# Tuning a Minibinder Against a DUF3168 Protein

The target is a DUF3168 domain-containing protein from Eubacteriales.

Target sequence: MIEEILKDALQQVDGLAGKVYKLAAPKDATAPYAVFGKHDDTELQDLDGGTGFWTGNLELHLLAANYAALKALEQGVKRACRTAEGKVTADGLEVCEMRARVAETEEALPNTKLEHSEMEVTASWLET

Starting binder: SREEEHRRELLSQLQPYLVRIFSAFFRGDYREAVRLIQEAMGVVLRSKAVDEEVKEFVRRKLRALNEAPKDIKVRKSAQRALIELHAALGQ

Co-folded model of the target and the binder:
């Protein structure tokens, strides 16, 4: 699954080892950490049906104690996603492209000592 | 302390909502995602763990969601507020 490739890549980022969570962080999680979820997958179709080529988008949230730490996490995520390109899983998934970008900013929750970044991860892969 | 007890209780309540909200968005069940966000925000507004400034922020996001439940930006903004609150409570 493309989600497992993203999770493994994110855990290589300095500060995120063991702190990458699908859907929600546990209640005892402390910054820094990452939470992600997947929105869509689309299989490219041809005249004979599905091609095994997929595209998808994942939504990523980074939480950090300060702005400098947050920006370092963003850069680490971008590098880790690029490094995941070309990886092949044991079940035959090959990552063709994986790119992360920072999404539009939103009004922050008042009175917090946290920095929050939303990133969009776009990916394409082959399944055999 | 009682304050810490309220904080931990709210944190435990919010975590399953975040899972369910994300899952609902993933499967395209946007009505359910909105309903879950509304419920979670109600829990926040009734909680003793959250100060009035944060409650006012949450009321603003909830009102926007009630007024435009089909607007993707409004949905995401409301979900983001819950994500940040959960993170803040865990610190």
């Amino acid at each position: 699954m493309i989600e497992e490739i993203l999770k493994d890549a994110l855990q290589q980022v300095d500060g995120l080892a063991g702190k990458v969570y699908k859907l929600a962080a546990p209640k005892d999680a402390t910054a820094p950490y990452a939470v992600f979820g997947k929105h869509d997958d689309t299989e490219l179709q041809d005249l004979d049906g599905g091609t095994g080529f997929w595209t998808g988008n994942l939504e990523l949230h980074l939480l950090a104690a300060n702005y400098a730490a947050l920006k370092a996490l963003e850069q680490g995520v971008k590098r880790a996603c690029r490094t995941a390109e070309g990886k092949v899983t044991a079940d035959g998934l090959e990552v063709c492209e994986m790119r992360a970008r920072v999404a539009e900013t939103e009004e922050a929750l008042p009175n917090t000592k946290l920095e929050h970044s939303e990133m969009e991860v776009t990916a394409s892969w082959l399944e055999t | 302390s009682r304050e810490e007890e309220h904080r931990r209780e709210l944190l435990s309540q919010l975590q399953p909502y975040l899972v369910r909200i994300f899952s609902a968005f993933f499967r395209g069940d946007y009505r359910e995602a909105v309903r879950l966000i509304q419920e979670a925000m109600g829990v926040v507004l009734r909680s003793k763990a959250v100060d009035e400034e944060v409650k006012e922020f949450v009321r603003r996001k909830l009102r926007a969601l009630n007024e435009a439940p089909k607007d993707i930006k409004v949905r995401k903004s409301a979900q983001r507020a819950l994500i940040e609150l959960h993170a803040a409570l865990g610190q």

All structures here are computer models, and all effects on binding are predicted from them rather than measured.

## Mutant 1

The starting binder is the first template. Its Glu84, which hydrogen-bonds to target His116 and the backbone of target Leu109, changes to Pro. For predicted binding, the substitution is detrimental. Proline still touches both residues but makes neither hydrogen bond, and it probably strains the binder's fourth helix.

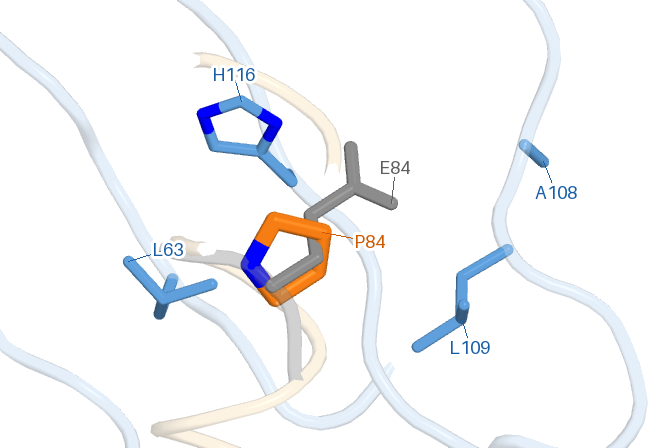
Glu84 to Pro beside target Leu109 and His116, with the old side chain gray, the new one orange and the target blue. Here and below, any dashes link polar atoms that lie close in one sampled model; only those that persist from model to model count as bonds in the text.

## Mutant 2

This mutant combines Leu11 to Phe, Phe22 to Leu and Lys76 to Arg. In the template, Leu11 touches target Lys27, Phe22 lies against target Leu23, Phe36, Glu59 and His61, and Lys76 pairs with target Glu118.

The set is predicted to render the binder far less potent. Phe11 keeps its contact, but Leu22 reaches only target Leu23 and Arg76 loses the salt bridge. Either loss could contribute.

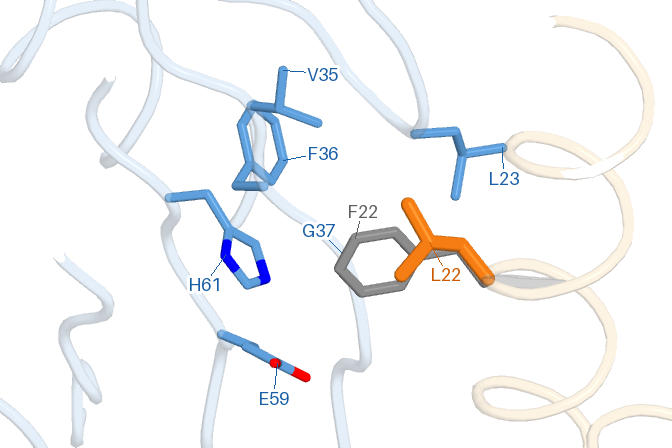
Phe22 to Leu near target Leu23, Phe36, Glu59 and His61.

## Mutant 3

Phe22 to Trp accompanies Phe26 to Asn and Arg80 to Met. Phe26 rests on target Lys38 and His39, while Arg80 contacts target Glu106 and His116 and pairs with target Glu118.

Here the substitutions sharply lower predicted binding. Trp22 keeps the old ring's partners, Asn26 hydrogen-bonds to the backbone of target Lys38, and Met80 retains packing without polar bonds. The contacts do not clearly explain so large a drop.

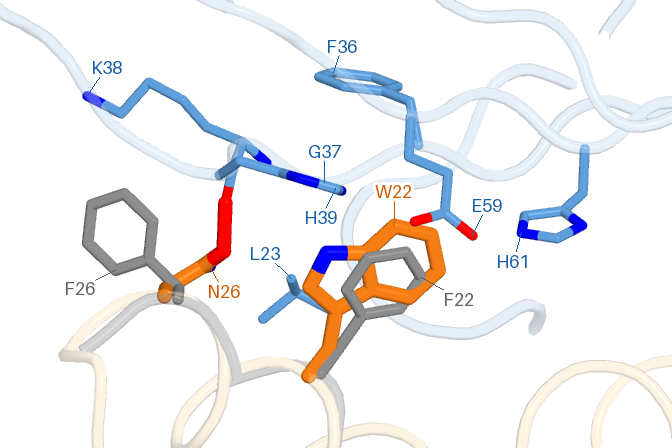
Phe22 to Trp and Phe26 to Asn near target Leu23, Phe36 and Lys38.

## Mutant 4

The substitutions are Gln15 to Phe, Phe57 to Arg and Gly90 to Met. Phe57 covers the target loop from Glu107 to Pro110, whereas the other two only graze the target.

As far as modelled binding goes, the combination is highly detrimental. Phe15 and Met90 gain packing, and Arg57 pairs with target Glu107 while binder Arg60 loses that pairing. The loop may prefer an aromatic face, although that change is not isolated.

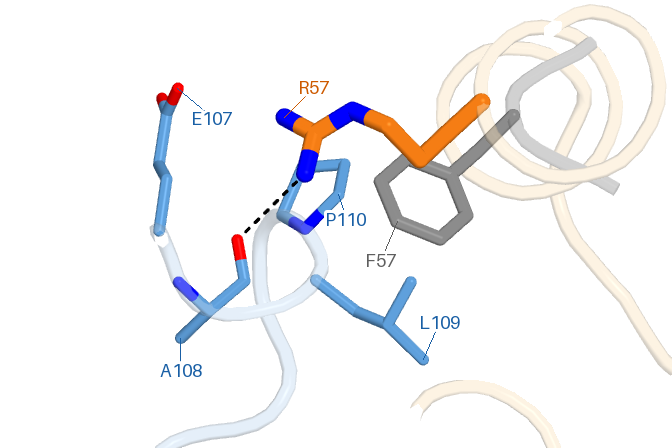
Phe57 to Arg against target Glu107 through Pro110.

## Mutant 5

Binder Arg8, which has no lasting contact with the target, changes to Ser. The binder is expected to remain about as potent as the template. Ser8 merely brushes target Lys27, suggesting a peripheral position.

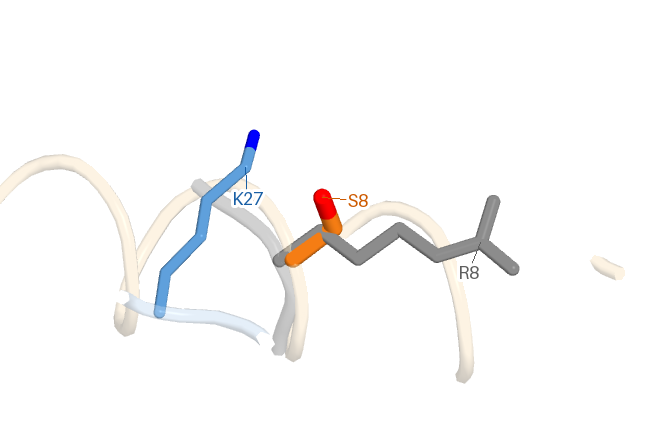
Arg8 to Ser near target Lys27.

## Mutant 6

Arg80 to Met, Glu84 to Arg and Leu85 to Phe all fall in the fourth helix, where Arg80 and Glu84 bond to target His116 and Leu85 touches target Leu109.

Here computed binding falls steeply. Arg84 finds backbone hydrogen bonds and Phe85 keeps its contact, but Met80 cannot form the old salt bridge, and binder Asp51 loses its bond to target Asn111. Together, the new side chains may disturb the fit against this target loop.

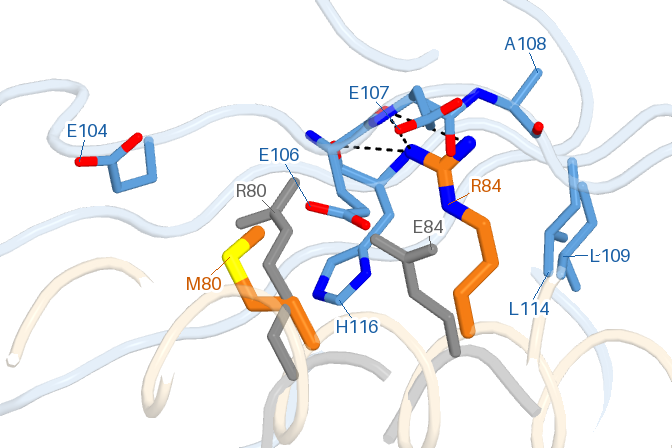
Glu84 to Arg and Arg80 to Met near target Glu106, Leu109 and His116.

## Mutant 7

Ile83 to Lys, Leu85 to Val and Gln91 to Met replace residues touching target His61, Leu109 and Leu114, respectively. For predicted binding, the set is strongly detrimental. The mutant cannot be placed reliably on the target, so its contacts are unknown. Burying a charge at position 83 is one possible cause.

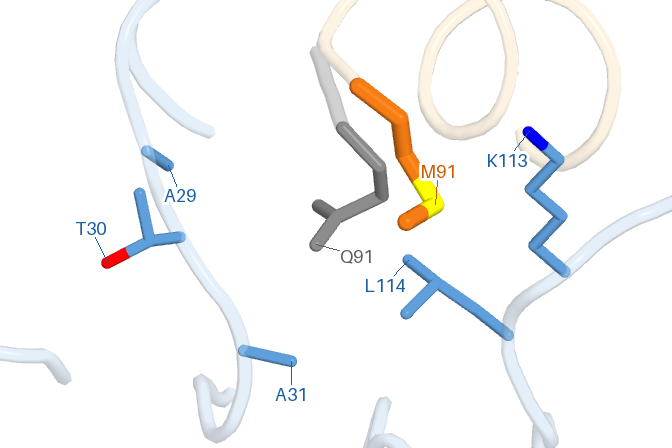
Gln91 to Met near target Thr30, Lys113 and Leu114.

## Mutant 8

Phe26 to His, Ile83 to Ala and Leu85 to Asp alter side chains that meet target Lys38 and His39, His61, and Leu109, respectively. They are predicted to leave the binder much less potent. Again no dependable arrangement emerges. This mutant and the last both replace Ile83 and Leu85, hinting that these hydrophobic residues support the interface or the fold.

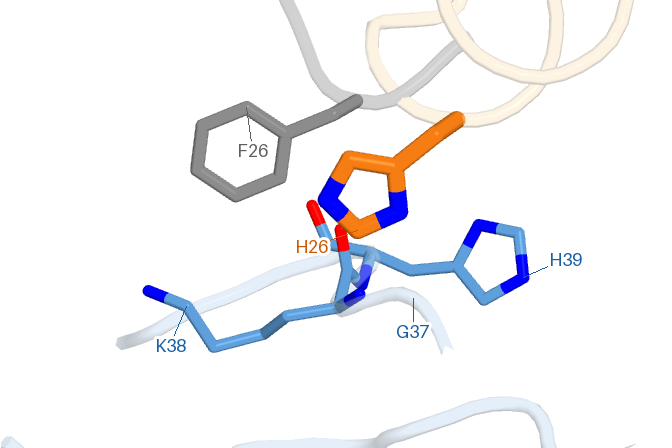
Phe26 to His, overlaid on the template's pose, near target Gly37, Lys38 and His39.

## Mutant 9

Phe22 to His, on its own, changes the ring that spans target Leu23 and the strand residues Phe36, Glu59 and His61. Here the substitution lowers predicted binding. His22 hydrogen-bonds to the backbone of target Leu23 but leaves the strands. A polar bond apparently cannot replace the broad packing of phenylalanine.

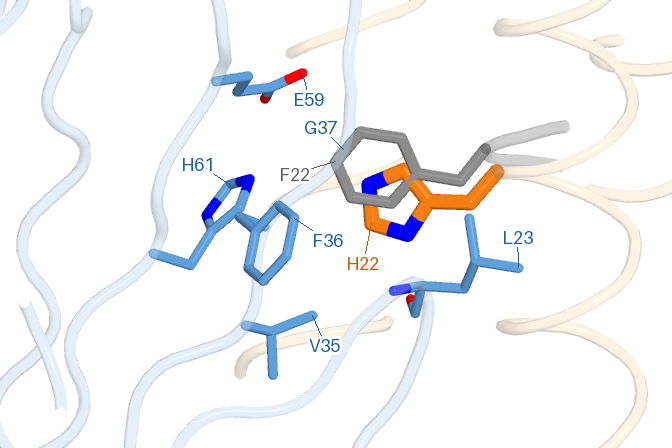
Phe22 to His near target Leu23, Phe36 and His61.

## Mutant 10

Phe22 to Met and Glu84 to Phe join Ala88 to Val. The original residues meet the target's strands, its Leu109 and His116, and its Thr112, respectively.

As far as computed binding goes, the trio is detrimental. Phe84 and Val88 pack more widely, but the glutamate's hydrogen bonds vanish and Met22 misses target Phe36 and His61. The extra nonpolar contact seems insufficient compensation.

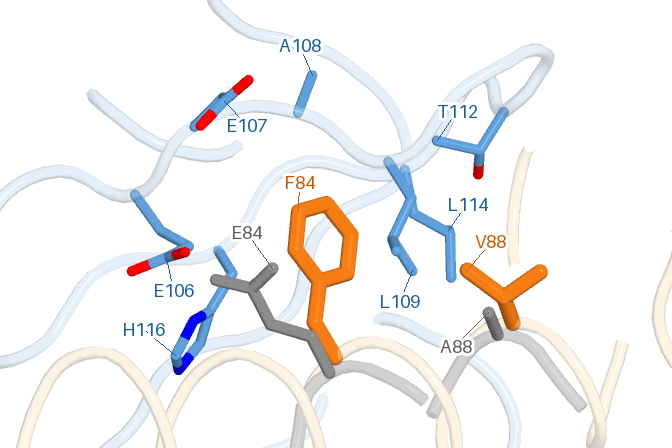
Glu84 to Phe and Ala88 to Val near target Leu109, Leu114 and His116.

## Mutant 11

Arg80 to Gln replaces a salt-bridge partner of target Glu118. The modelled binder is about as potent as the template. Gln80 gives up the bridge but stays against target Glu106 and His116, bonding to the former's backbone. A positive charge therefore appears dispensable here, and its loss alone is unlikely to explain mutants 3 and 6.

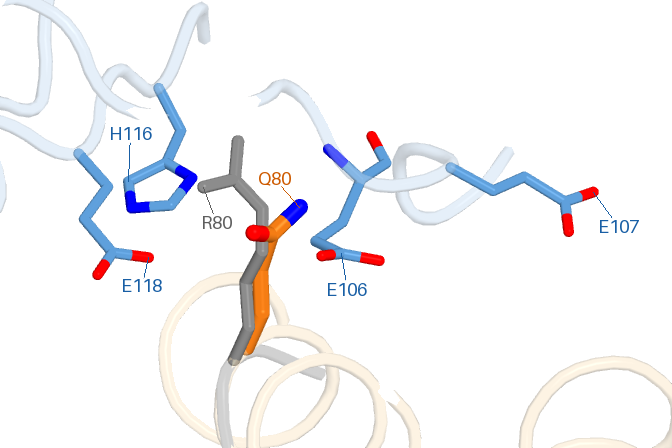
Arg80 to Gln near target Glu106, His116 and Glu118.

## Mutant 12

Phe26 to Glu exchanges the ring resting on target Lys38 and His39 for a carboxylate. Here the substitution raises predicted binding, and this mutant becomes the template.

Glu26 touches target Leu23 and Lys38 and hydrogen-bonds to the lysine's backbone. An acid plausibly suits both that backbone and the nearby positive charge, although no salt bridge appears. Asn26 also bonds there in mutant 3, where other substitutions obscure its effect.

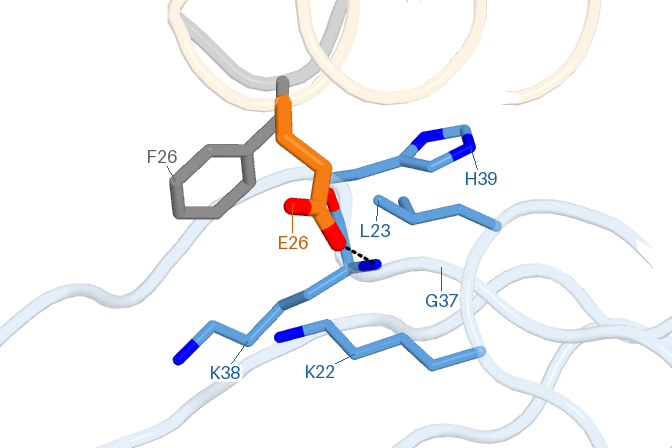
Phe26 to Glu near target Leu23, Lys38 and His39.

## Mutant 13

The Glu26 template receives Lys76 to Trp, Glu84 to His and Ala88 to Val. In this template, Lys76 only skims target Glu59, Glu84 bonds to target Leu109 and His116, and Ala88 touches target Thr112.

For modelled binding, the combination is severely detrimental. Trp76 reaches target His39, Val88 adds packing, and His84 bonds to the backbone of target Leu114 instead. Losing the glutamate's bonds may matter, as may the added bulk.

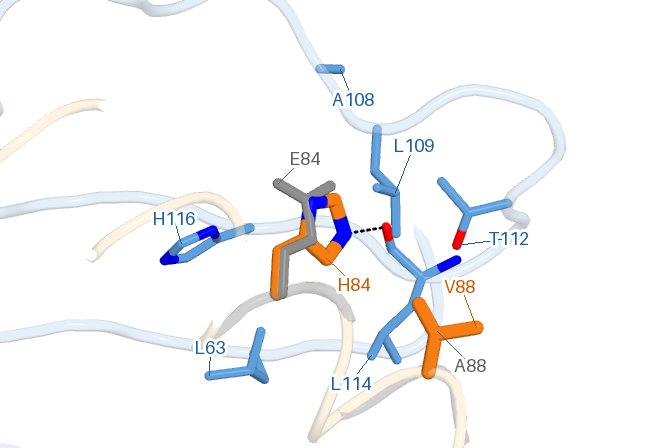
Glu84 to His and Ala88 to Val near target Leu109, Thr112 and Leu114.

## Mutant 14

The substitutions are Gln15 to Asn, Phe22 to Asn and Arg60 to Tyr. Gln15 bonds to the backbone of target Ala25, Phe22 covers the target's strands, and Arg60 pairs with target Glu107.

The changes are expected to render the binder less potent. Asn15 keeps its bond, Tyr60 loses the salt bridge, and Asn22 retreats to target Leu23. The resemblance to His22 points to lost strand packing as a likely contributor.

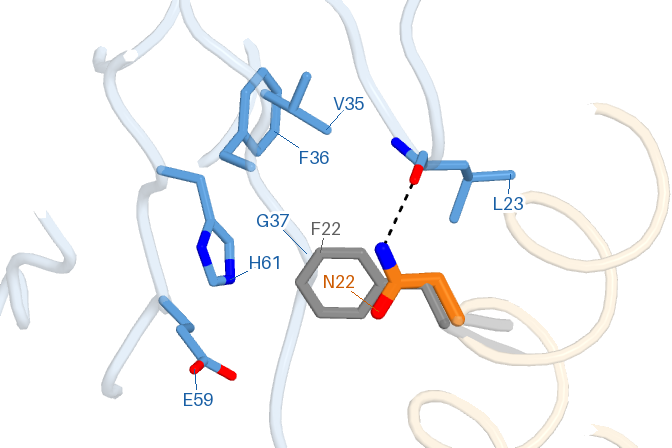
Phe22 to Asn near target Leu23, Val35, Phe36 and His61.

## Mutant 15

Glu84 to Arg, now alone, reverses the charge facing target Leu109 and His116. Here predicted binding drops. Arg84 bonds instead to the backbone of target Glu106 and Glu107. Every replacement tried at position 84 loses the bond to the target's Leu109 backbone, suggesting that this site needs a well-placed hydrogen-bond acceptor.

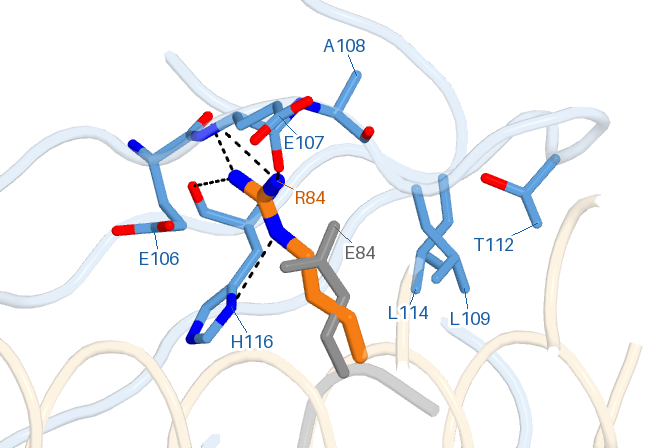
Glu84 to Arg near target Glu106, Glu107, Leu109 and His116.

## Mutant 16

Arg60 to Ala trims the side chain paired with target Glu107. As far as predicted binding goes, the substitution is roughly neutral. Ala60 makes no persistent contact, so the salt bridge probably adds little, as is common when water competes for surface charges.

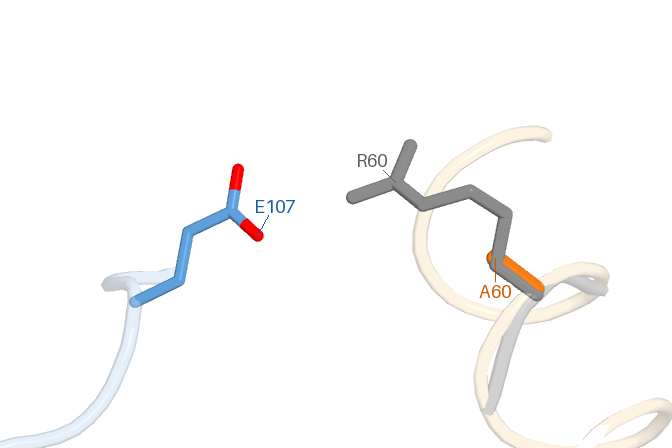
Arg60 to Ala beside target Glu107.

## Mutant 17

Ala87 to Tyr enlarges a residue that touches target Tyr33 and Leu63. Computed potency is about equal to the template's, and the substitution is not kept. Tyr87 adds packing and bonds to the backbone of target Ala64 and Ala65, while binder Ile83 and Gln91 lose contact with target His116 and Leu114, respectively. Gains and losses may cancel.

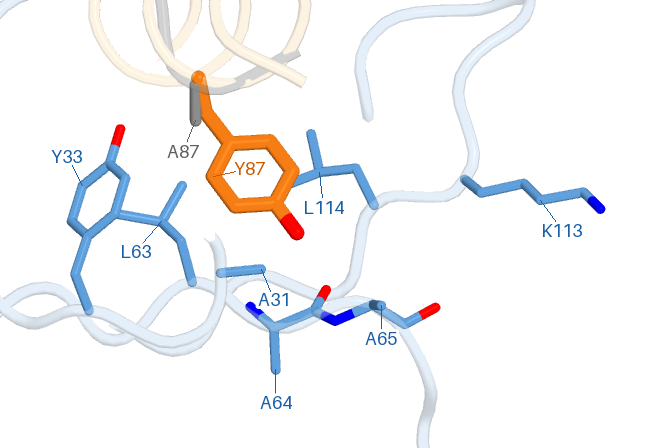
Ala87 to Tyr near target Tyr33, Leu63, Ala64 and Ala65.

## Mutant 18

Arg80 to Ile, His86 to Gln and Gly90 to Gln lie along the fourth helix. Arg80 pairs with target Glu118, His86 rests on target Ala25, and Gly90 scarcely reaches the target loop around Lys27.

Here the substitutions raise predicted binding, and all three are kept. Ile80 sits against target His61, Glu106 and His116. Gln86 hydrogen-bonds to the backbone of target Ala25, and Gln90 to target Tyr33 and the backbone of target Pro26 and Lys27. Amides can both donate and accept hydrogen bonds, which plausibly suits this loop, but no single substitution can be credited.

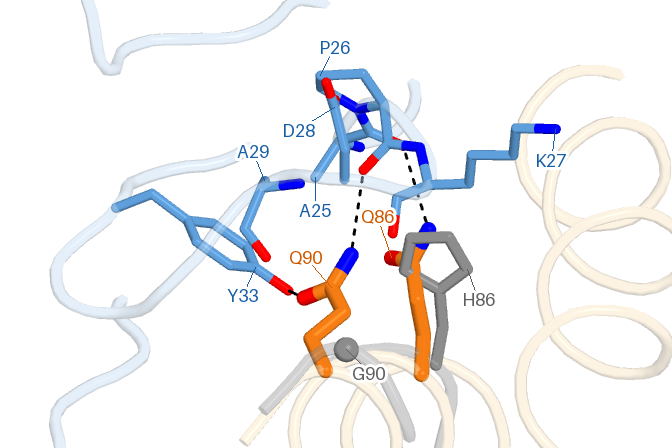
Gly90 to Gln and His86 to Gln near target Ala25, Pro26, Lys27 and Tyr33.

## What the target wants

The best design is mutant 18, carrying Phe26 to Glu, Arg80 to Ile, His86 to Gln and Gly90 to Gln. Its interface is modelled with confidence, and its predicted binding is far better than the starting binder's.

Final binder: SREEEHRRELLSQLQPYLVRIFSAFERGDYREAVRLIQEAMGVVLRSKAVDEEVKEFVRRKLRALNEAPKDIKVRKSAQIALIELQAALQQ

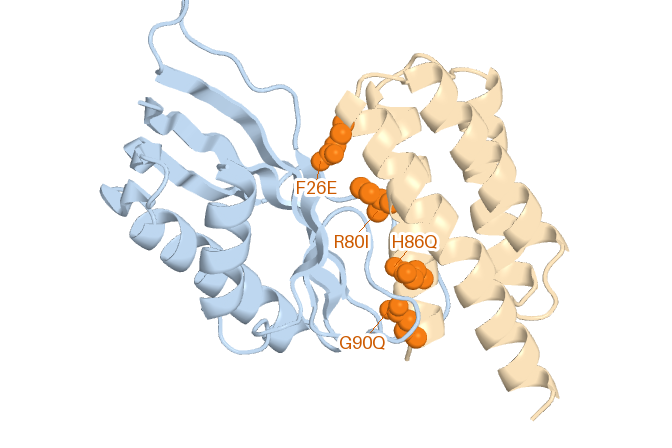
The final complex, with the target pale blue, the binder pale orange and the substituted side chains as orange spheres.

The predictions favor phenylalanine at binder position 22, spread across the target's strands, and glutamates at 26 and 84, bonded to the backbone of target Lys38 and Leu109. On the weaker evidence of combined substitutions, they also favor an aromatic ring at 57, hydrophobic residues at 83 and 85, and glutamines at 86 and 90. Positions 8, 60 and 80 do not need arginine, and 87 tolerates tyrosine.

They disfavor smaller or polar residues at 22, replacing Glu84, and changing Ile83 and Leu85 together in ways that introduce charge. Extra contacts alone do not ensure a predicted gain: both improvements add hydrogen bonds to the target's backbone while leaving Phe22 and Glu84 in place.